Sequence Changes in a Three-Helix Minibinder Against Bacterial Elongation Factor Ts

The target is elongation factor Ts from bacteria, the protein that helps elongation factor Tu exchange its bound nucleotide during translation. The binder is a minibinder of 74 residues that folds as three helices. All structures and binding outcomes described here are computed from predicted interfaces; none has been measured in a laboratory.

Target, elongation factor Ts: MVKELRERTQAGMLDCKKALKETDGDMDKAIAFLRKKGLSKAAKKAGRAATEGAVVSYIHGGRVGVLLEVNCETDFAAKNDAFQEFCRDIALQIAAMNPAAVRREEMDSEAVEKERAILREKALNDGKPEKIVDRIVDGQINKFYSENVLLEQKFVKADKKTVEEVLKETVATIGENVQIRRFTRYELGDGLEKKEENFAEEVAKQIANA

Binder, starting design: QNYDSSSEENAEDLFFLLARLIRVYKKSKNKDERKRLLELMEEVMEKLKKSANENEEVQKILKYAQRRLKDIKQ

The two are predicted to dock like this:
């Protein structure tokens, strides 16, 4: 029981023994005791034993599909309502906002370079002095990151918070390291060439039916 | 699960339509098309406002949508 409690909570061995002693060997009460005492380790150390979690899916209207992996430290946390709600909300965020990567470091460097070049040409064509163009582009590239990096996006269900801020709140609530590991998003027709005919009419019909 | 799942599902549908409209608007160079897309965005916002009156989760979606629309009009 002590070994199992330690594996579930990542608390120290002595703390697990104390928790089981205080709760008469009741595993669920021992887990709650450790959480109340603040003895579960939050992962200040990235990558520590965060191999549990969930794979979740989200399909919107047969048009958009998302698969998402979110990790935590224990299977107990993975079953927590706050964790499950977070996973669903992140899958919705991905479906709606189409991020390119979870974190800035994972952005395709060619895509970032192309965006910088576009922004530079636009600034020069707008008549901006070459001396200040790079500073303008640096500021504008941060907006590009804020739109395309999941963790830096504004969270749909919390107007003034980023996804990263909501993740940190979830970590605080659960008391474990929680990491958004990866996602895949499909949207019907992506990568296919389509005429733009009737887009506005198609959307107008969907609005009317909504 | 929510008490009024049809209202939240409807708000999510409207928000996805808004997201599509914004993406096409950002790529469009045609003034008439951009004007039409903005009109559709306003229609979506009207429906979201009606849905938000009685649902706190929809109110969160509406606030995000309002901020998003303000940003693209700049």
């Amino acid at each position: 029981m002590v070994k199992e409690l330690r594996e579930r909570t990542q608390a120290g061995m002595l703390d697990c023994k104390k928790a089981l002693k205080e709760t008469d060997g009741d595993m669920d009460k021992a887990i709650a005791f450790l959480r109340k005492k603040g003895l579960s380790k939050a992962a200040k150390k990235a990558g520590r034993a965060a191999t549990e979690g969930a794979v979740v899916s989200y399909i919107h209207g047969g048009r958009v599909g998302v698969l998402l992996e979110v990790n935590c430290e224990t299977d107990f946390a993975a079953k927590n309502d706050a964790f499950q709600e977070f996973c669903r909300d992140i899958a919705l965020q991905i479906a709606a906002m189409n991020p390119a990567a979870v974190r800035r470091e994972e952005m395709d460097s060619e895509a970032v370079e192309k965006e910088r070049a576009i922004l530079r040409e636009k600034a020069l064509n707008d008549g901006k002095p070459e001396k200040i163009v790079d500073r303008i582009v640096d500021g504008q590239i941060n907006k590009f990151y804020s739109e395309n990096v999941l963790l830096e996006q504004k969270f749909v269900k919390a107007d003034k918070k980023t996804v990263e801020e909501v993740l940190k709140e979830t970590v605080a609530t659960i008391g474990e390291n929680v990491q958004i590991r990866r996602f895949t998003r499909y949207e019907l027709g992506d990568g296919l060439e389509k005429k733009e005919e009737n887009f506005a009419e198609e959307v107008a019909k969907q609005i009317a039916n909504a | 699960q929510n008490y009024d799942s049809s209202s939240e599902e409807n708000a999510e549908d409207l928000f996805f339509l808004l997201a599509r409209l914004i993406r096409v608007y950002k790529k469009s160079k045609n003034k008439d098309e951009r004007k039409r897309l903005l009109e559709l965005m306003e229609e979506v916002m009207e429906k979201l406002k009606k849905s938000a009156n009685e649902n706190e989760e929809v109110q969160k979606i509406l606030k995000y949508a309002q901020r998003r629309l303000k940003d693209i009009k700049q």

In the starting model, helix 1 of the binder lies along the target and supplies most of the contacts. Near its beginning, Glu12 hydrogen-bonds to the target's Tyr58 and forms a salt bridge with its Arg88, while Asp13 hydrogen-bonds to the target's His60. Phe16 sits against a largely nonpolar patch made by the target's Tyr58, His60, Leu92, Ala95 and Ala96. Further along, Leu17, Leu21 and Val24 face the target's C-terminal helix, around Phe199, Val203 and Ile207, and Arg23 and Lys26 pair with the target's Glu187 and Glu147. Helix 2 adds Leu37, Leu40, Val44 and Lys47 against that same C-terminal helix. Helix 3 reaches a separate loop, where Tyr64 rests on the target's Lys154, Phe155 and Val156, as well as Met97, and Arg67 pairs with Asp159. This starting design is the first current lead.

The first mutant carries Val24→Met, in helix 1. It matches the current lead in silico, so Val24 stays. Valine touches the target's Phe199, and the longer methionine touches the same residue and no other. Both side chains are nonpolar, which probably explains why one stands in for the other at this spot.

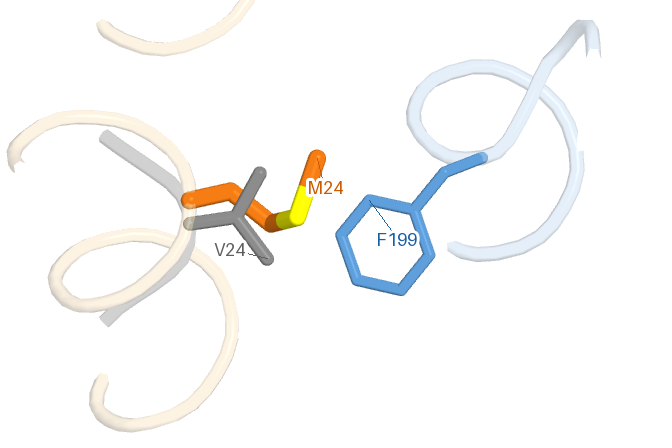
Close-up of Val24→Met beside the target's Phe199, with the old side chain in gray, the new one in orange and the target's residue in blue. In every panel, a dashed line is a polar contact in that particular model; a bond that most other predictions lack is treated as absent in the text.

Two changes come together in the next mutant, Asn10→Arg and Leu14→Gln, both near the start of helix 1. In silico it performs on a par with the current lead, and neither change is kept. Asn10 only grazes the target's Ala210, and Leu14 rests on that same residue; after the changes, neither position holds a steady contact. Ala210 is small and offers little nonpolar surface, so the loss is plausibly a minor one.

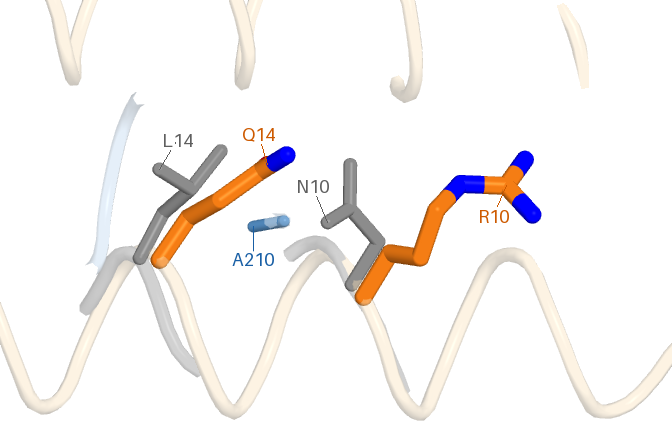
Close-up of Leu14→Gln and Asn10→Arg near the target's Ala210.

Leu17→Asn replaces a nonpolar side chain with a polar one in the middle of helix 1. The mutant neither outperforms nor underperforms the current lead in silico, and Leu17 is retained. The leucine lies against the target's Gln206 and Ile207, whereas the asparagine lies against Val203. The model also loses the salt bridge between the binder's Lys26 and the target's Glu147. These contacts alone would suggest a cost, and they do not explain why none is predicted.

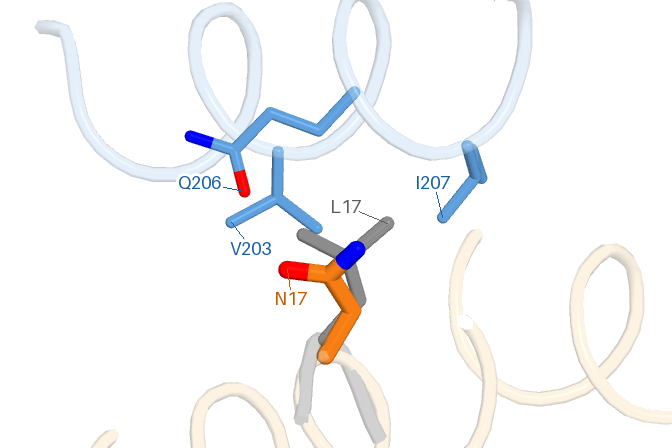
Close-up of Leu17→Asn with the target's Val203, Gln206 and Ile207.

In helix 3, Ile61→Leu and Tyr64→Phe are made together. This mutant far outperforms the current lead in silico, and both changes are carried forward. Residue 61 only brushes the target's Val156 before and after. Residue 64 keeps its contacts with the target's Met97, Lys154, Phe155 and Val156 and adds one with Asp159. Phenylalanine keeps the aromatic ring of tyrosine but drops the polar hydroxyl, which may suit this mostly nonpolar contact; still, the pair was not separated, so the gain cannot be assigned to either change.

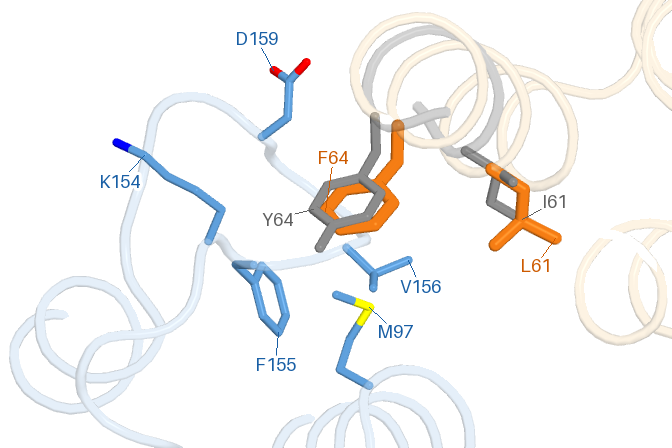
Close-up of Tyr64→Phe and Ile61→Leu with the target's Met97, Lys154, Phe155, Val156 and Asp159.

Phe16→Met, in helix 1, is tried alone on this new lead. It outperforms the current lead in silico and is kept. Phenylalanine touches the target's Tyr58, His60, Ala95 and Ala96; methionine keeps His60 and both alanines, gives up Tyr58 and gains Val64. Nearby, the binder's Glu12 now touches the target's Tyr58 and Leu92. A likely reason is that methionine, nonpolar but flexible, adapts more easily to this patch than a rigid ring does.

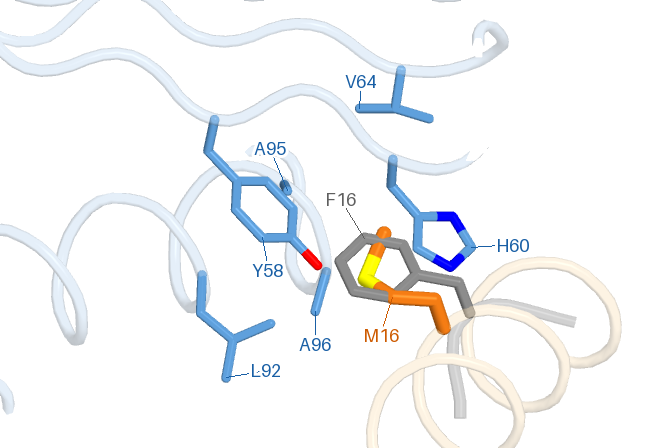
Close-up of Phe16→Met with the target's Tyr58, His60, Val64, Leu92, Ala95 and Ala96.

The next mutant has Lys47→Leu, in helix 2. Its in silico performance is equivalent to that of the current lead, so Lys47 remains. Lysine and leucine both touch the target's Ile207, although the binder's Leu40 loses its own contact with that residue. Because the long carbon chain of lysine can cover a nonpolar neighbour much as leucine does, the two may be nearly interchangeable here.

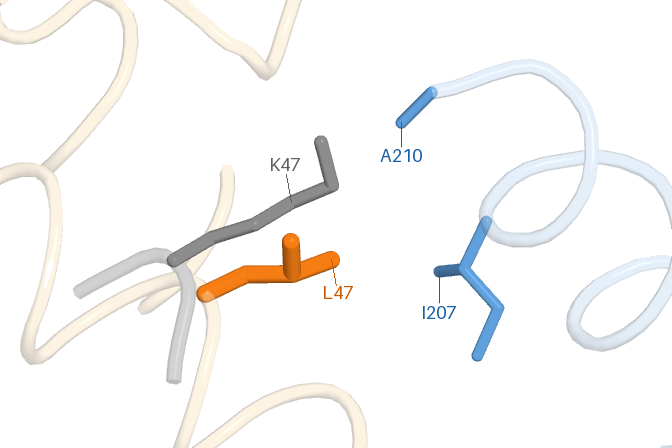
Close-up of Lys47→Leu with the target's Ile207 and Ala210.

Four changes are then combined: Glu12→Asp, Arg23→Leu, Arg36→Ile and Leu40→Tyr. The mutant underperforms the current lead in silico by a wide margin, and all four are dropped. Asp12 still touches the target's Tyr58 and Leu92 but no longer hydrogen-bonds to Tyr58. Leu23 loses the salt bridge with Glu187 and the hydrogen bond to the backbone of Ala96, and Ile36 loses a salt bridge with Glu201. Tyr40 keeps most of its predecessor's contacts, missing only Ala204. Losing two positive charges that face acidic target residues probably contributes, but the model cannot divide the damage among the four.

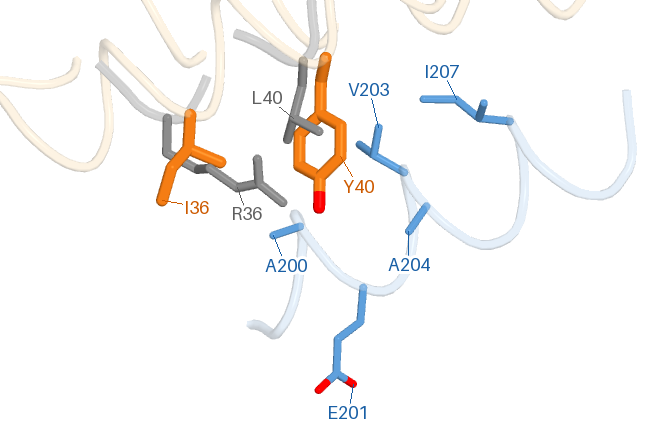
Close-up of Leu40→Tyr and Arg36→Ile with the target's Ala200, Glu201, Val203, Ala204 and Ile207.

Leu37→Gln puts a polar side chain in helix 2 where a nonpolar one had faced the target's Phe199. The mutant and the current lead are predicted to perform alike in silico, and Leu37 stays. Glutamine only grazes Phe199, while elsewhere the binder's Leu14 settles against the target's Ala210. Phe199 is also covered by other nonpolar binder residues, such as Val24, so the contact from residue 37 may be partly redundant.

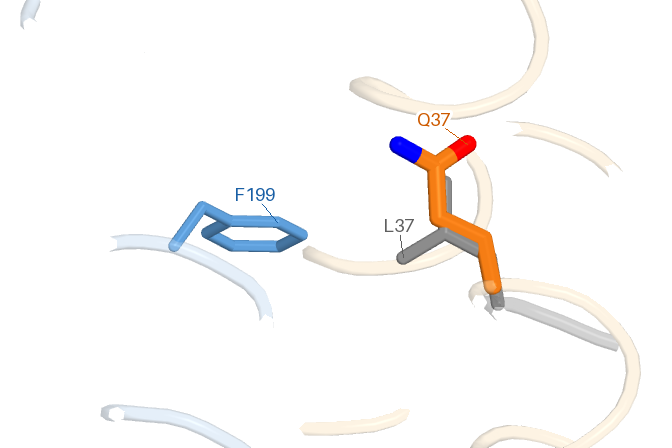
Close-up of Leu37→Gln beside the target's Phe199.

Leu14→Ile returns to a position near the start of helix 1. No meaningful difference from the current lead appears in silico, and the leucine is kept. Leu14 makes only a marginal contact with the target's Ala210, and isoleucine makes no steady one; the binder's Leu40 also loses touch with Ile207. As with glutamine at this position, little contact is at stake, which fits the flat result.

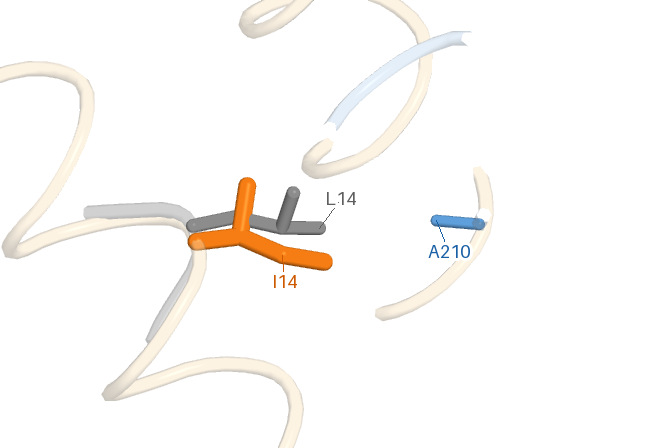
Close-up of Leu14→Ile beside the target's Ala210.

Another group of four follows: Glu12→Leu, Leu17→Asn, Ala19→Met and Val44→Ser. Together they outperform the current lead in silico, and all four are carried forward. Leu12 gives up the hydrogen bond to the target's Tyr58 and rests on His60 instead. Asn17 now hydrogen-bonds to Gln206, Met19 reaches Met97 as well as Ala96, and Ser44 only skims Ile207, which Val44 had covered. The binder's Arg20 also gains a salt bridge with Glu187. The larger nonpolar surface of Met19 is one plausible contributor, but no single change can be credited; Leu17→Asn had made no difference on its own in the starting design.

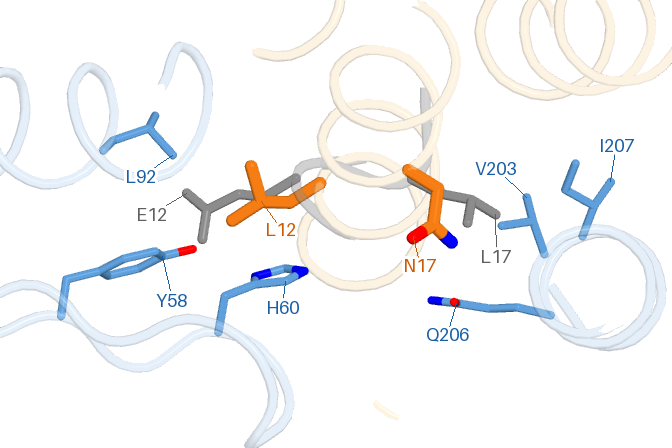
Close-up of Glu12→Leu and Leu17→Asn with the target's Tyr58, His60, Leu92, Val203, Gln206 and Ile207.

Leu12→Arg and Met16→Ala are next, both in helix 1. The pair underperforms the current lead in silico, and neither is kept. Arg12 hydrogen-bonds to the backbone of the target's Arg88 and touches Leu92, but its positive charge lies close to those of Arg88 and Lys157. Ala16 keeps only Ala96, losing His60 and Ala95. Crowded like charges and a shortened nonpolar side chain could each be unfavourable, and the pair does not show which matters more.

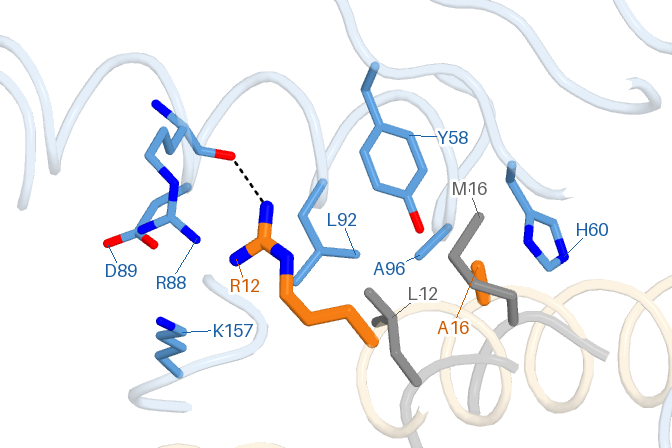
Close-up of Leu12→Arg and Met16→Ala with the target's Tyr58, His60, Arg88, Asp89, Leu92, Ala96 and Lys157.

The following mutant combines Met16→Tyr, Leu37→Tyr, Ser44→Ile and Phe64→Thr. In silico it falls far short of the current lead, and none of the changes is retained. Tyr16 still touches the target's His60 and Ala95 and gains Val64, Tyr37 touches Phe199, and Ile44 rests on Ile207, so these three positions do not lack contact. Thr64, by contrast, keeps Asp159 and a hydrogen bond to the backbone of Val156 but loses Met97, Lys154 and Phe155. The small, partly polar threonine is a reasonable suspect, though the other three changes cannot be cleared.

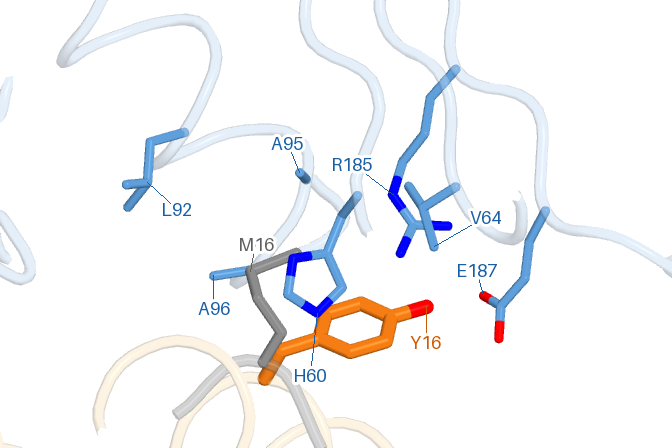
Close-up of Met16→Tyr with the target's His60, Val64, Leu92, Ala95, Ala96, Arg185 and Glu187.

Lys31→Pro alters a helix 2 residue that has no steady contact with the target. The mutant ranks level with the current lead in silico, and Lys31 stays. Proline makes no contact either. Proline can disturb a helix, but no penalty is predicted here, and the interface gives nothing further to interpret.

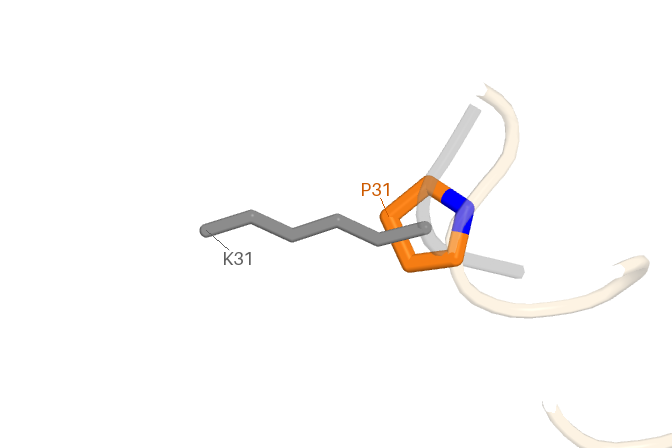
Close-up of Lys31→Pro, where no target residue is near enough to be drawn.

Asn17→Ser and Leu61→Ala are made together, one in helix 1 and one in helix 3. This mutant underperforms the current lead in silico, and both changes are set aside. Ser17 preserves the hydrogen bond to the target's Gln206, while Ala61 loses the contact that Leu61 makes with Val156. The loss of nonpolar surface at residue 61 is therefore the likelier cause, although the two changes were not tested apart.

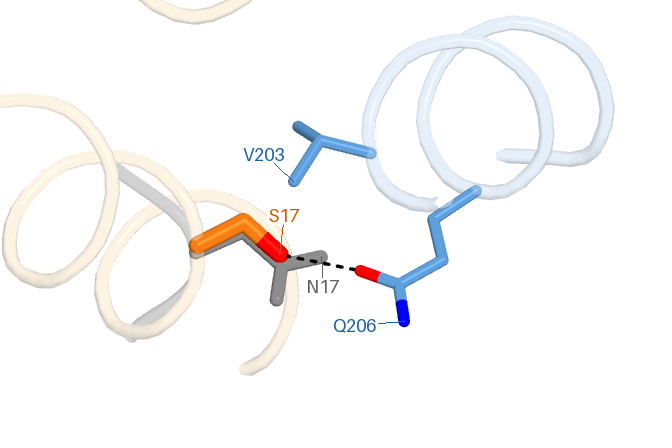
Close-up of Asn17→Ser with the target's Val203 and Gln206.

Glu43→Gly removes a charged side chain from helix 2. It equals the current lead in silico and is not adopted. Glutamate only skims the target's Ile207, and glycine has no side chain with which to touch it. So little contact is lost that a flat result is unsurprising.

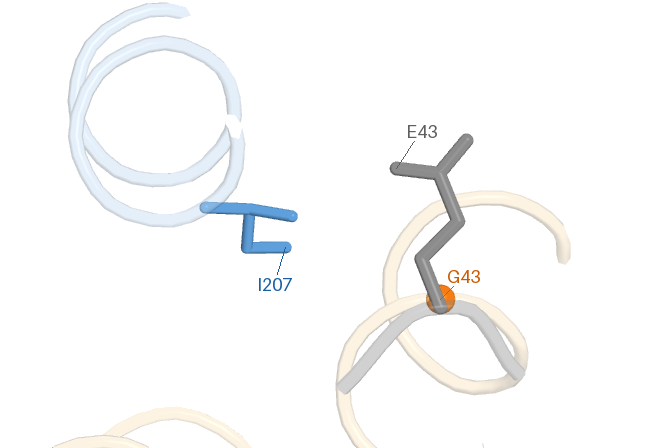
Close-up of Glu43→Gly beside the target's Ile207.

The best design overall is therefore the lead that took up Glu12→Leu, Leu17→Asn, Ala19→Met and Val44→Ser on top of Ile61→Leu, Tyr64→Phe and Phe16→Met. It far outperforms the starting design in silico, and its interface is predicted with confidence.

Binder, best design: QNYDSSSEENALDLFMNLMRLIRVYKKSKNKDERKRLLELMEESMEKLKKSANENEEVQKLLKFAQRRLKDIKQ

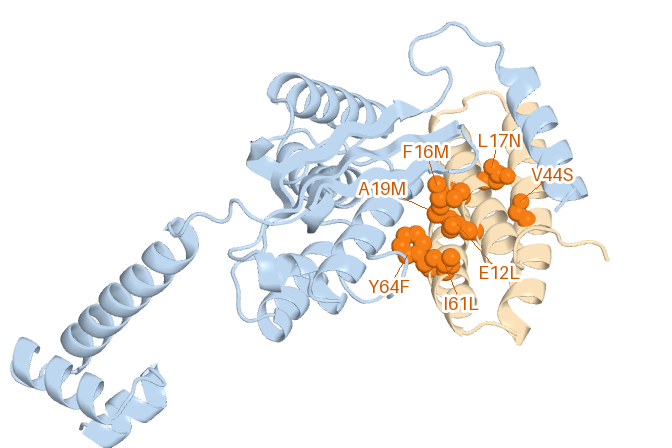
The whole complex of the best design, with the target in pale blue, the binder in pale orange and the side chains that differ from the start shown as orange spheres.

Taken together, the predictions favor a binder that meets this target with nonpolar side chains on two fronts and with positive charges between and beside them. On the loop around the target's Lys154 to Asp159, residue 64 appears to want an aromatic, nonpolar side chain: phenylalanine arrives with a large predicted gain, and threonine appears in a mutant that fares far worse. Leucine at residue 61 supports the same area, and trimming it to alanine is best avoided. Each of these readings rests on combined changes.

On the patch formed by the target's His60, Ala95 and Ala96, the clearest single lesson is methionine at residue 16, which improves on phenylalanine by itself. Alanine and tyrosine there both belong to poorer mutants, though in company with other changes. Leucine at residue 12 and methionine at residue 19 belong to a favorable group, while arginine at residue 12 risks crowding the target's Arg88 and Lys157.

The target's acidic residues call for positive partners. In the best model, Arg20 and Arg23 pair with Glu187, Lys26 with Glu147 and Arg67 with Asp159. Only Arg23 among these was ever replaced, in a group that did badly, so keeping it is prudent rather than proven. Against the target's C-terminal helix, the binder has more freedom: residue 17 accepts leucine or asparagine, residue 24 valine or methionine, residue 47 lysine or leucine, and residue 37 leucine or glutamine, all with little predicted effect. Residues 14, 31 and 43 are similarly tolerant of the changes tried, and offer little to gain. What the predictions favor avoiding is the loss of nonpolar surface at residues 16, 61 and 64, and the removal of positive charge that faces the target's glutamates.